# Editing an antibody against a cyanobacterial Hfq-related protein

The starting design is an antibody Fv directed at an Hfq-related RNA-binding protein from Cyanophyceae. Nothing here has been measured: every structure and outcome is a computed prediction.

Target: MAEITIAIGNNKGKSSTSNEQMSELDVNLPSTRQTQGSIKDKIEVSIKLLTGDVFVGRIVWQDPECLFFTDANERKTLISRRAIAYIQYQ

Starting design: VH: EVQLQQSGAELVKPGASVKLSCKASGYTFTRFTMHWVKQRPGRGLEWIGRIIPENGNTKYNLKFKSKATLTVDKPSSTAYMQLSSLTSEDSAVYYCARDPGPNIYDGFYWGQGTTLTVSS VL: QAVVTQESALTTSPGETVTLTCRSSTGAVTTGHYPNWVQEKPRHLFTGLIGGTKSRYPGVPARFSGSLIGNKAALTITGAQTEDEAIYFCALTYEGVAVFGGGTKLTVL

Residues are numbered sequentially along each chain. CDR-H3 lies along a target strand, where heavy-chain Pro102 and Ile104 form backbone hydrogen bonds with the target's Val56 and Val54. Heavy-chain His35 and Asp99 hydrogen-bond to the target's loop residue Asn73, while light-chain Tyr34 rests against its Gly57, Asp71 and Ala72. Each variant is compared with the working design, the best so far.

## 1. Heavy-chain N103W

Q: Is N103W predicted to leave binding intact?

A: No, it impairs predicted binding. Asn103 in CDR-H3 hydrogen-bonds to the target's Asp53 and packs against Phe55. The tryptophan variant cannot be placed reliably, which leaves the cause uncertain.

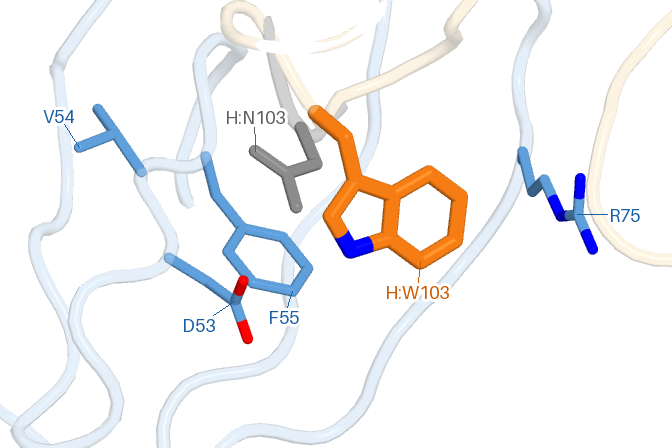
Heavy-chain N103W near target Asp53 and Phe55, with the old side chain gray, the new one orange and target residues blue. In every panel, a dashed line is a polar contact in that particular model; the discussion ignores those that don't recur across predictions.

## 2. Heavy-chain E54F and G101D

Q: Weaker or stronger: the binder with E54F and G101D?

A: Predicted weaker, with no dependable pose. Glu54 in CDR-H2 has no lasting target contact, and Gly101 in CDR-H3 grazes the target's Asp71. An aspartate there might be repelled, but the two edits cannot be separated.

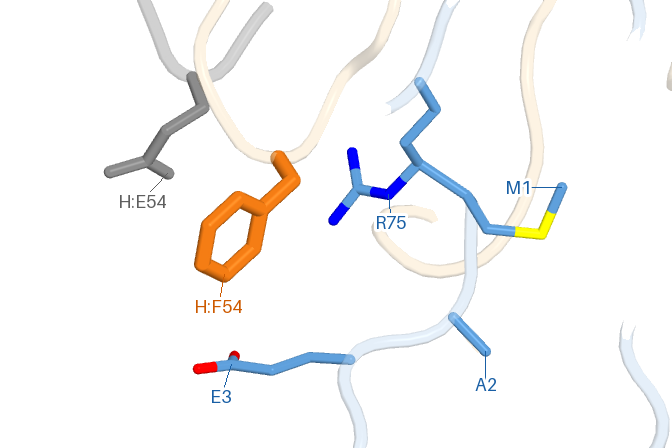
Heavy-chain E54F with target Met1, Ala2, Glu3 and Arg75.

## 3. Heavy-chain D99E

Q: Does D99E hurt predicted binding?

A: Yes, it does, and the modelled placement becomes uncertain. Asp99 in CDR-H3 hydrogen-bonds to the target's Asn73 while sitting near the like-charged Asp71. Glutamate keeps the charge, but its extra carbon may spoil that geometry.

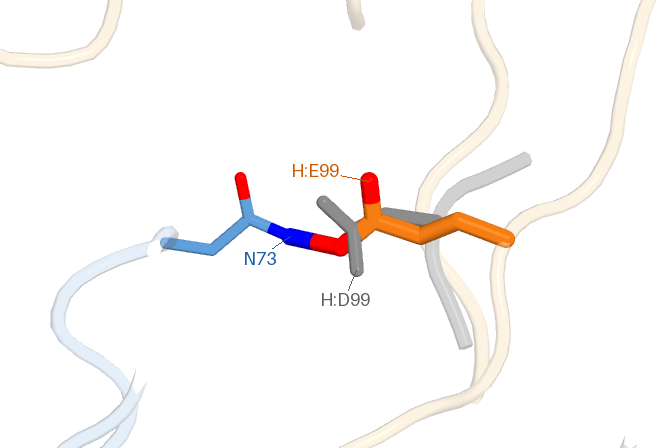
Heavy-chain D99E beside target Asn73.

## 4. Heavy-chain F32S

Q: Does F32S bring about stronger predicted binding than the working design's?

A: Yes, stronger binding is predicted. Phe32 in CDR-H1 only brushes the target's Arg75, whereas Ser32 makes a backbone hydrogen bond to it, as heavy-chain Arg31 loses its own. Heavy-chain Glu54 gains a salt bridge with Arg75, and Pro102 packs against it. Removing the ring plausibly lets the arginine settle in. F32S is carried forward.

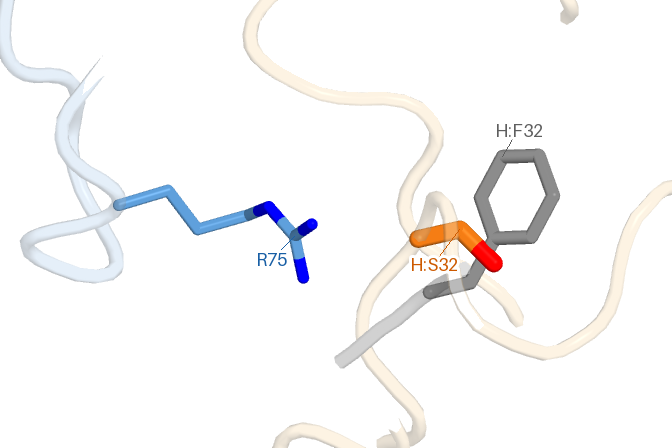
Heavy-chain F32S beside target Arg75.

## 5. Heavy-chain R31S and light-chain G96L

Q: True or false: the variant with R31S and G96L would outperform the working design.

A: False, it is predicted to bind far more weakly and has no trustworthy pose. Arg31 in CDR-H1 skims the target's Arg75, and Gly96 in CDR-L3 skims Ala72 and Glu74. Leucine might crowd that turn, though either edit could be responsible.

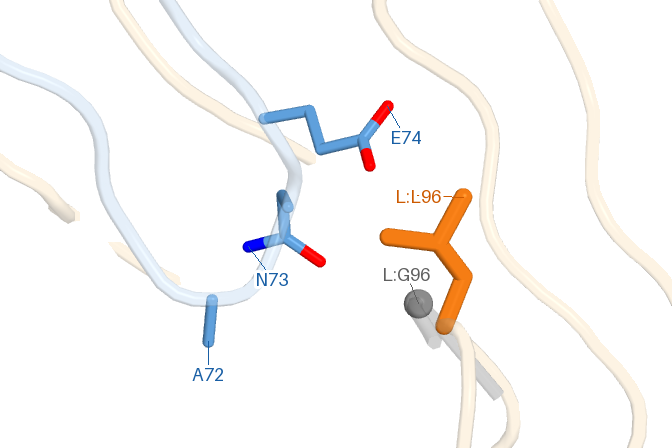
Light-chain G96L near target Ala72, Asn73 and Glu74.

## 6. Heavy-chain T33S and N103Q

Q: Would T33S with N103Q change predicted binding?

A: Yes, it becomes much weaker, and the pose is unresolved. Thr33 in CDR-H1 packs against the target's Asn73, while Asn103 hydrogen-bonds to Asp53 and the Val54 backbone. Losing a methyl or lengthening the amide could each disturb a close fit.

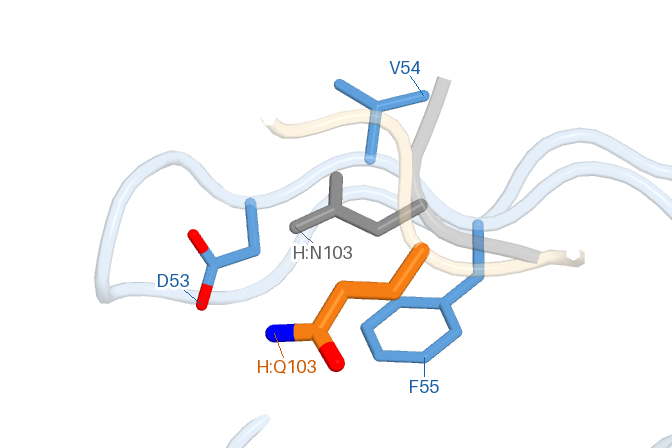
Heavy-chain N103Q near target Asp53, Val54 and Phe55.

## 7. Heavy-chain I52V

Q: Does I52V leave predicted binding intact?

A: No, binding is modelled as weaker. Both side chains at this CDR-H2 position pack against the target's Arg75, so the contacts do not explain the drop. Valine, one carbon smaller, may cover the arginine less well.

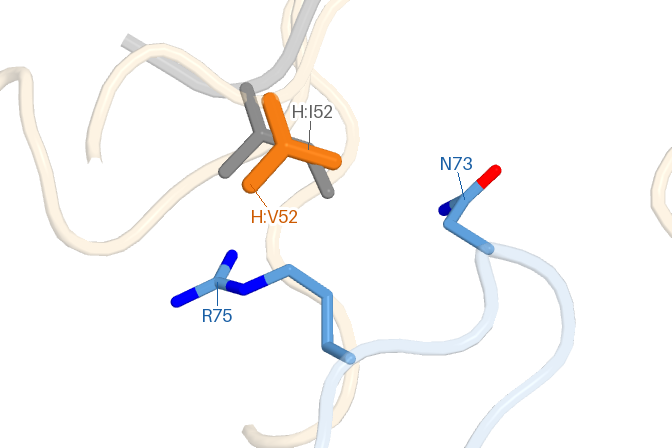
Heavy-chain I52V with target Asn73 and Arg75.

## 8. Light-chain S55Y

Q: Weaker or stronger: the binder with S55Y?

A: Stronger, by prediction. Ser55 in CDR-L2 hardly reaches the target's Val56. Tyrosine packs against Val56 and Ser46 and hydrogen-bonds to Ser46 and Gln90, so its reach probably helps. Heavy-chain Lys59 also gains a salt bridge with the target's Glu74, although light-chain Thr53 loses its bonds to Glu44. S55Y joins the working design.

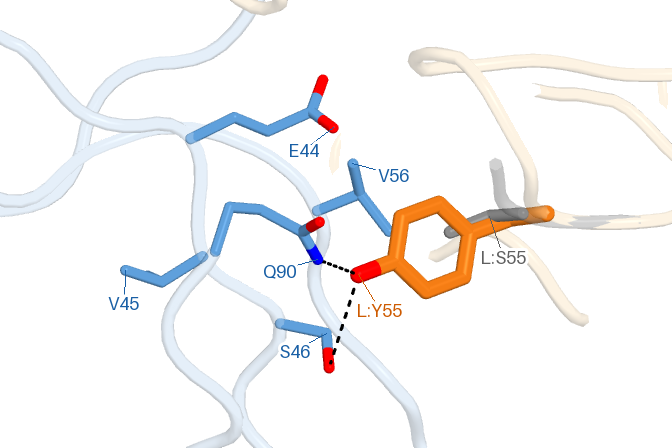
Light-chain S55Y near target Ser46, Val56 and Gln90.

## 9. Heavy-chain P102F

Q: Does P102F hurt predicted binding?

A: Yes, severely. Pro102 nestles against the target's Phe55, Phe69 and Asp71. Phenylalanine packs against Phe55 and Arg75 instead, and its backbone bonds to Phe55 rather than Val56. Heavy-chain Asn103 also loses hold of Asp53. The larger, less constrained residue appears to shift the loop along the strand.

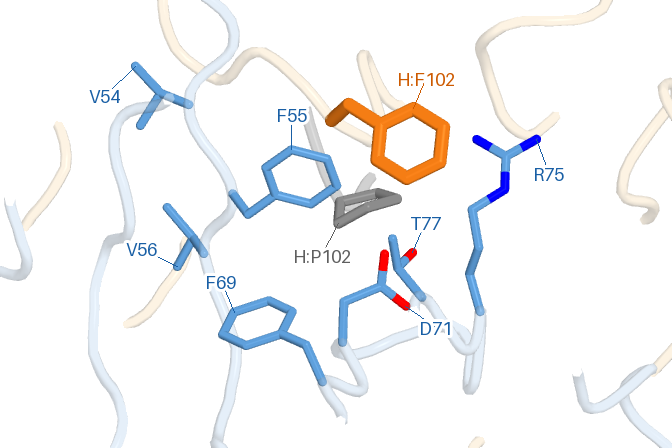
Heavy-chain P102F among target Phe55, Val56, Phe69, Asp71 and Arg75.

## 10. Light-chain Y34F

Q: Does Y34F bring about stronger predicted binding?

A: No, it roughly matches the working design. Either ring at this CDR-L1 position lies against the target's Glu44, Gly57, Asp71 and Ala72, suggesting that the hydroxyl adds little. Tyr34 stays.

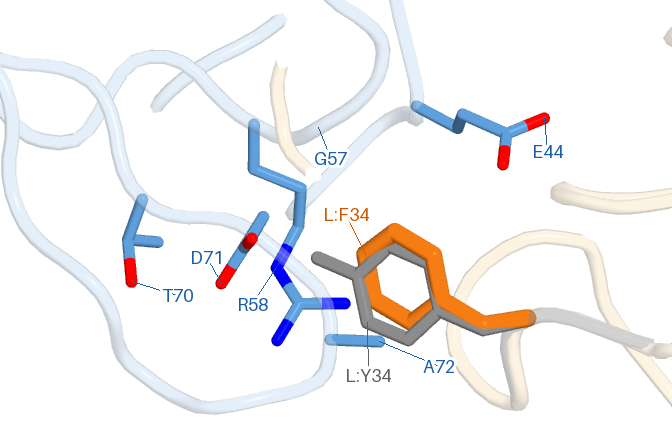
Light-chain Y34F with target Glu44, Gly57, Asp71 and Ala72.

## 11. Light-chain Y55E and T93S

Q: True or false: the variant with Y55E and T93S would outperform the working design.

A: False, a near tie is predicted. Glu55 loses the bond to the target's Gln90 but keeps the one to Ser46 and packs against Val54 and Val56, so a ring may be optional. Position 93 in CDR-L3 only grazes the target's Ala72 either way. Heavy-chain His35 and Asn103 each lose a hydrogen bond. Neither edit is kept.

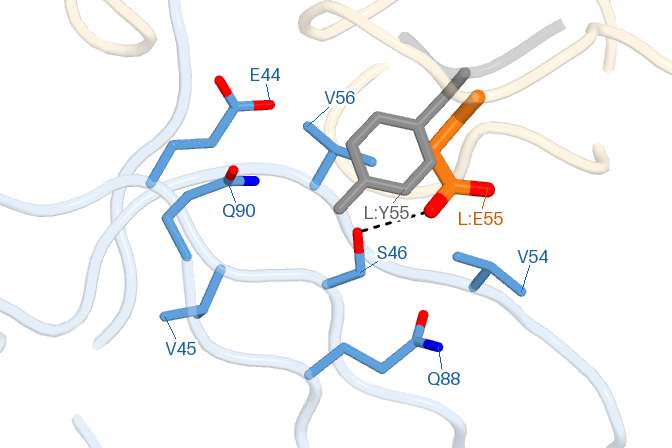
Light-chain Y55E near target Ser46, Val54, Val56 and Gln90.

## 12. Heavy-chain S32G and N103W

Q: Would S32G with N103W change predicted binding?

A: Yes, it becomes stronger. Gly32 keeps the backbone bond to the target's Arg75, which needs no side chain. Trp103 gives up asparagine's hydrogen bonds but packs against Asp53, Phe55 and Arg75. Heavy-chain Arg31 gains a salt bridge with Asp53, while light-chain Tyr55 loses its bond to Ser46.

N103W fared worse alongside Phe32, so a small residue 32 may make room for it, though neither edit is isolated here. Both are carried forward.

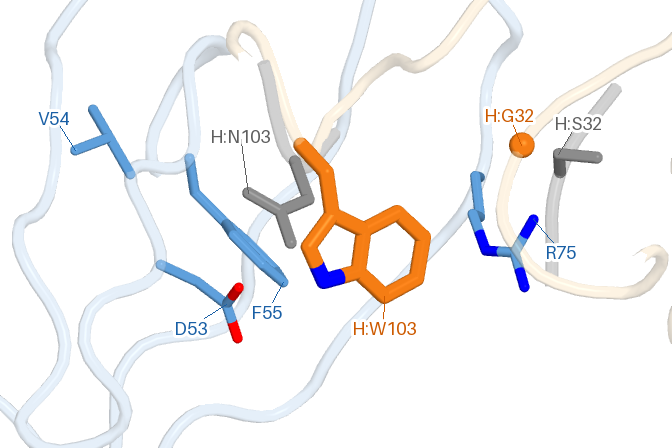
Heavy-chain N103W and S32G with target Asp53, Phe55 and Arg75.

## 13. Heavy-chain P102G and I104V

Q: Do P102G and I104V leave predicted binding intact?

A: No, it falls sharply. Both positions lose their backbone bonds to the target strand. Gly102 makes only glancing contacts, Val104 no longer packs against the target's Val56, and the salt bridge from heavy-chain Arg31 to Asp53 disappears. A looser, smaller loop probably fits poorly, but the effect cannot be assigned to one edit.

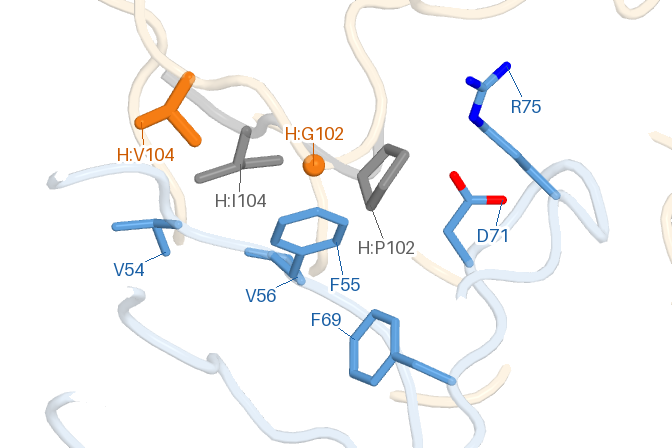
Heavy-chain P102G and I104V along target Val54, Phe55 and Val56.

## 14. Heavy-chain I104L

Q: Weaker or stronger: the binder with I104L?

A: Far weaker, in the prediction. Like isoleucine, leucine bonds through its backbone to the target's Val54 and packs against Val54 and Val56, so the contacts offer no explanation. Isoleucine's branching next to the backbone may better suit an extended conformation.

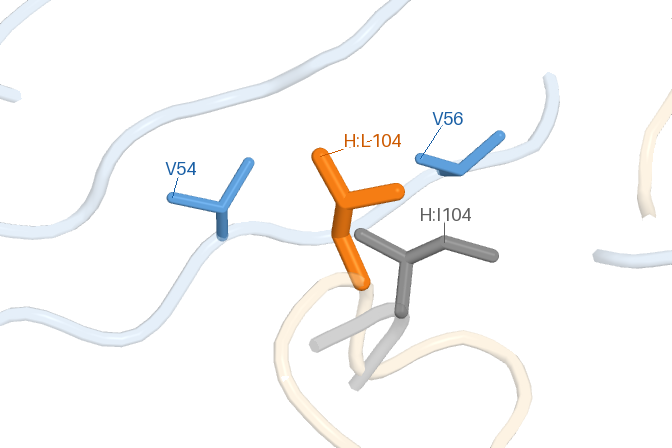
Heavy-chain I104L beside target Val54 and Val56.

## 15. Heavy-chain R31K and light-chain Y34L

Q: Do R31K and Y34L hurt predicted binding?

A: Yes, greatly, and no reliable pose emerges. Arg31 forms a salt bridge with the target's Asp53, and Tyr34 covers Gly57, Asp71 and Ala72. Lysine keeps the charge but changes its geometry, while leucine lacks the flat ring. Either could matter.

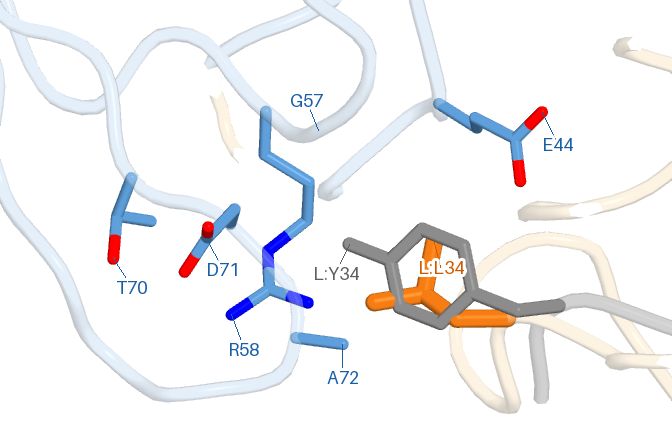
Light-chain Y34L near target Gly57, Asp71 and Ala72.

## What this target wants

The best design is variant 12, carrying heavy-chain F32G and N103W and light-chain S55Y relative to the start. It is predicted to bind far better than the starting design, with a confidently modelled interface.

Final design: VH: EVQLQQSGAELVKPGASVKLSCKASGYTFTRGTMHWVKQRPGRGLEWIGRIIPENGNTKYNLKFKSKATLTVDKPSSTAYMQLSSLTSEDSAVYYCARDPGPWIYDGFYWGQGTTLTVSS VL: QAVVTQESALTTSPGETVTLTCRSSTGAVTTGHYPNWVQEKPRHLFTGLIGGTKYRYPGVPARFSGSLIGNKAALTITGAQTEDEAIYFCALTYEGVAVFGGGTKLTVL

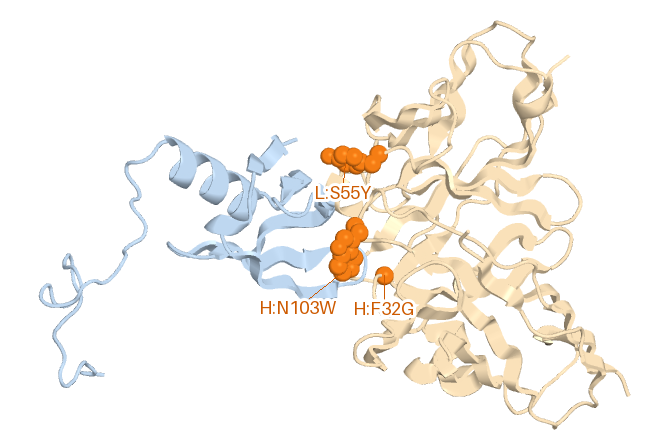
The final complex, with the target pale blue, the binder pale orange and side chains that differ from the start shown as orange spheres.

The predictions favor a CDR-H3 that pairs with the target's Val54–Val56 strand through heavy-chain Pro102 and Ile104. Around the target's Arg75, they favor a small heavy-chain residue 32, Ile52 for packing and Glu54 as a charge partner, with Trp103 succeeding in the company of Gly32.

In the favored interface, heavy-chain Thr33, His35 and Asp99 hold the target's Asn73. Positive heavy-chain residues meet its acids: Arg31 pairs with Asp53, and Arg50 and Lys59 with Glu74. On the light chain, either tyrosine or phenylalanine serves at 34, and position 55 seems to need enough length to reach the target's Ser46 and Val56.

The predictions argue against a bulky ring at heavy-chain 32 or 102, and against assuming that similar side chains are interchangeable: heavy-chain D99E, I52V and I104L each weaken modelled binding.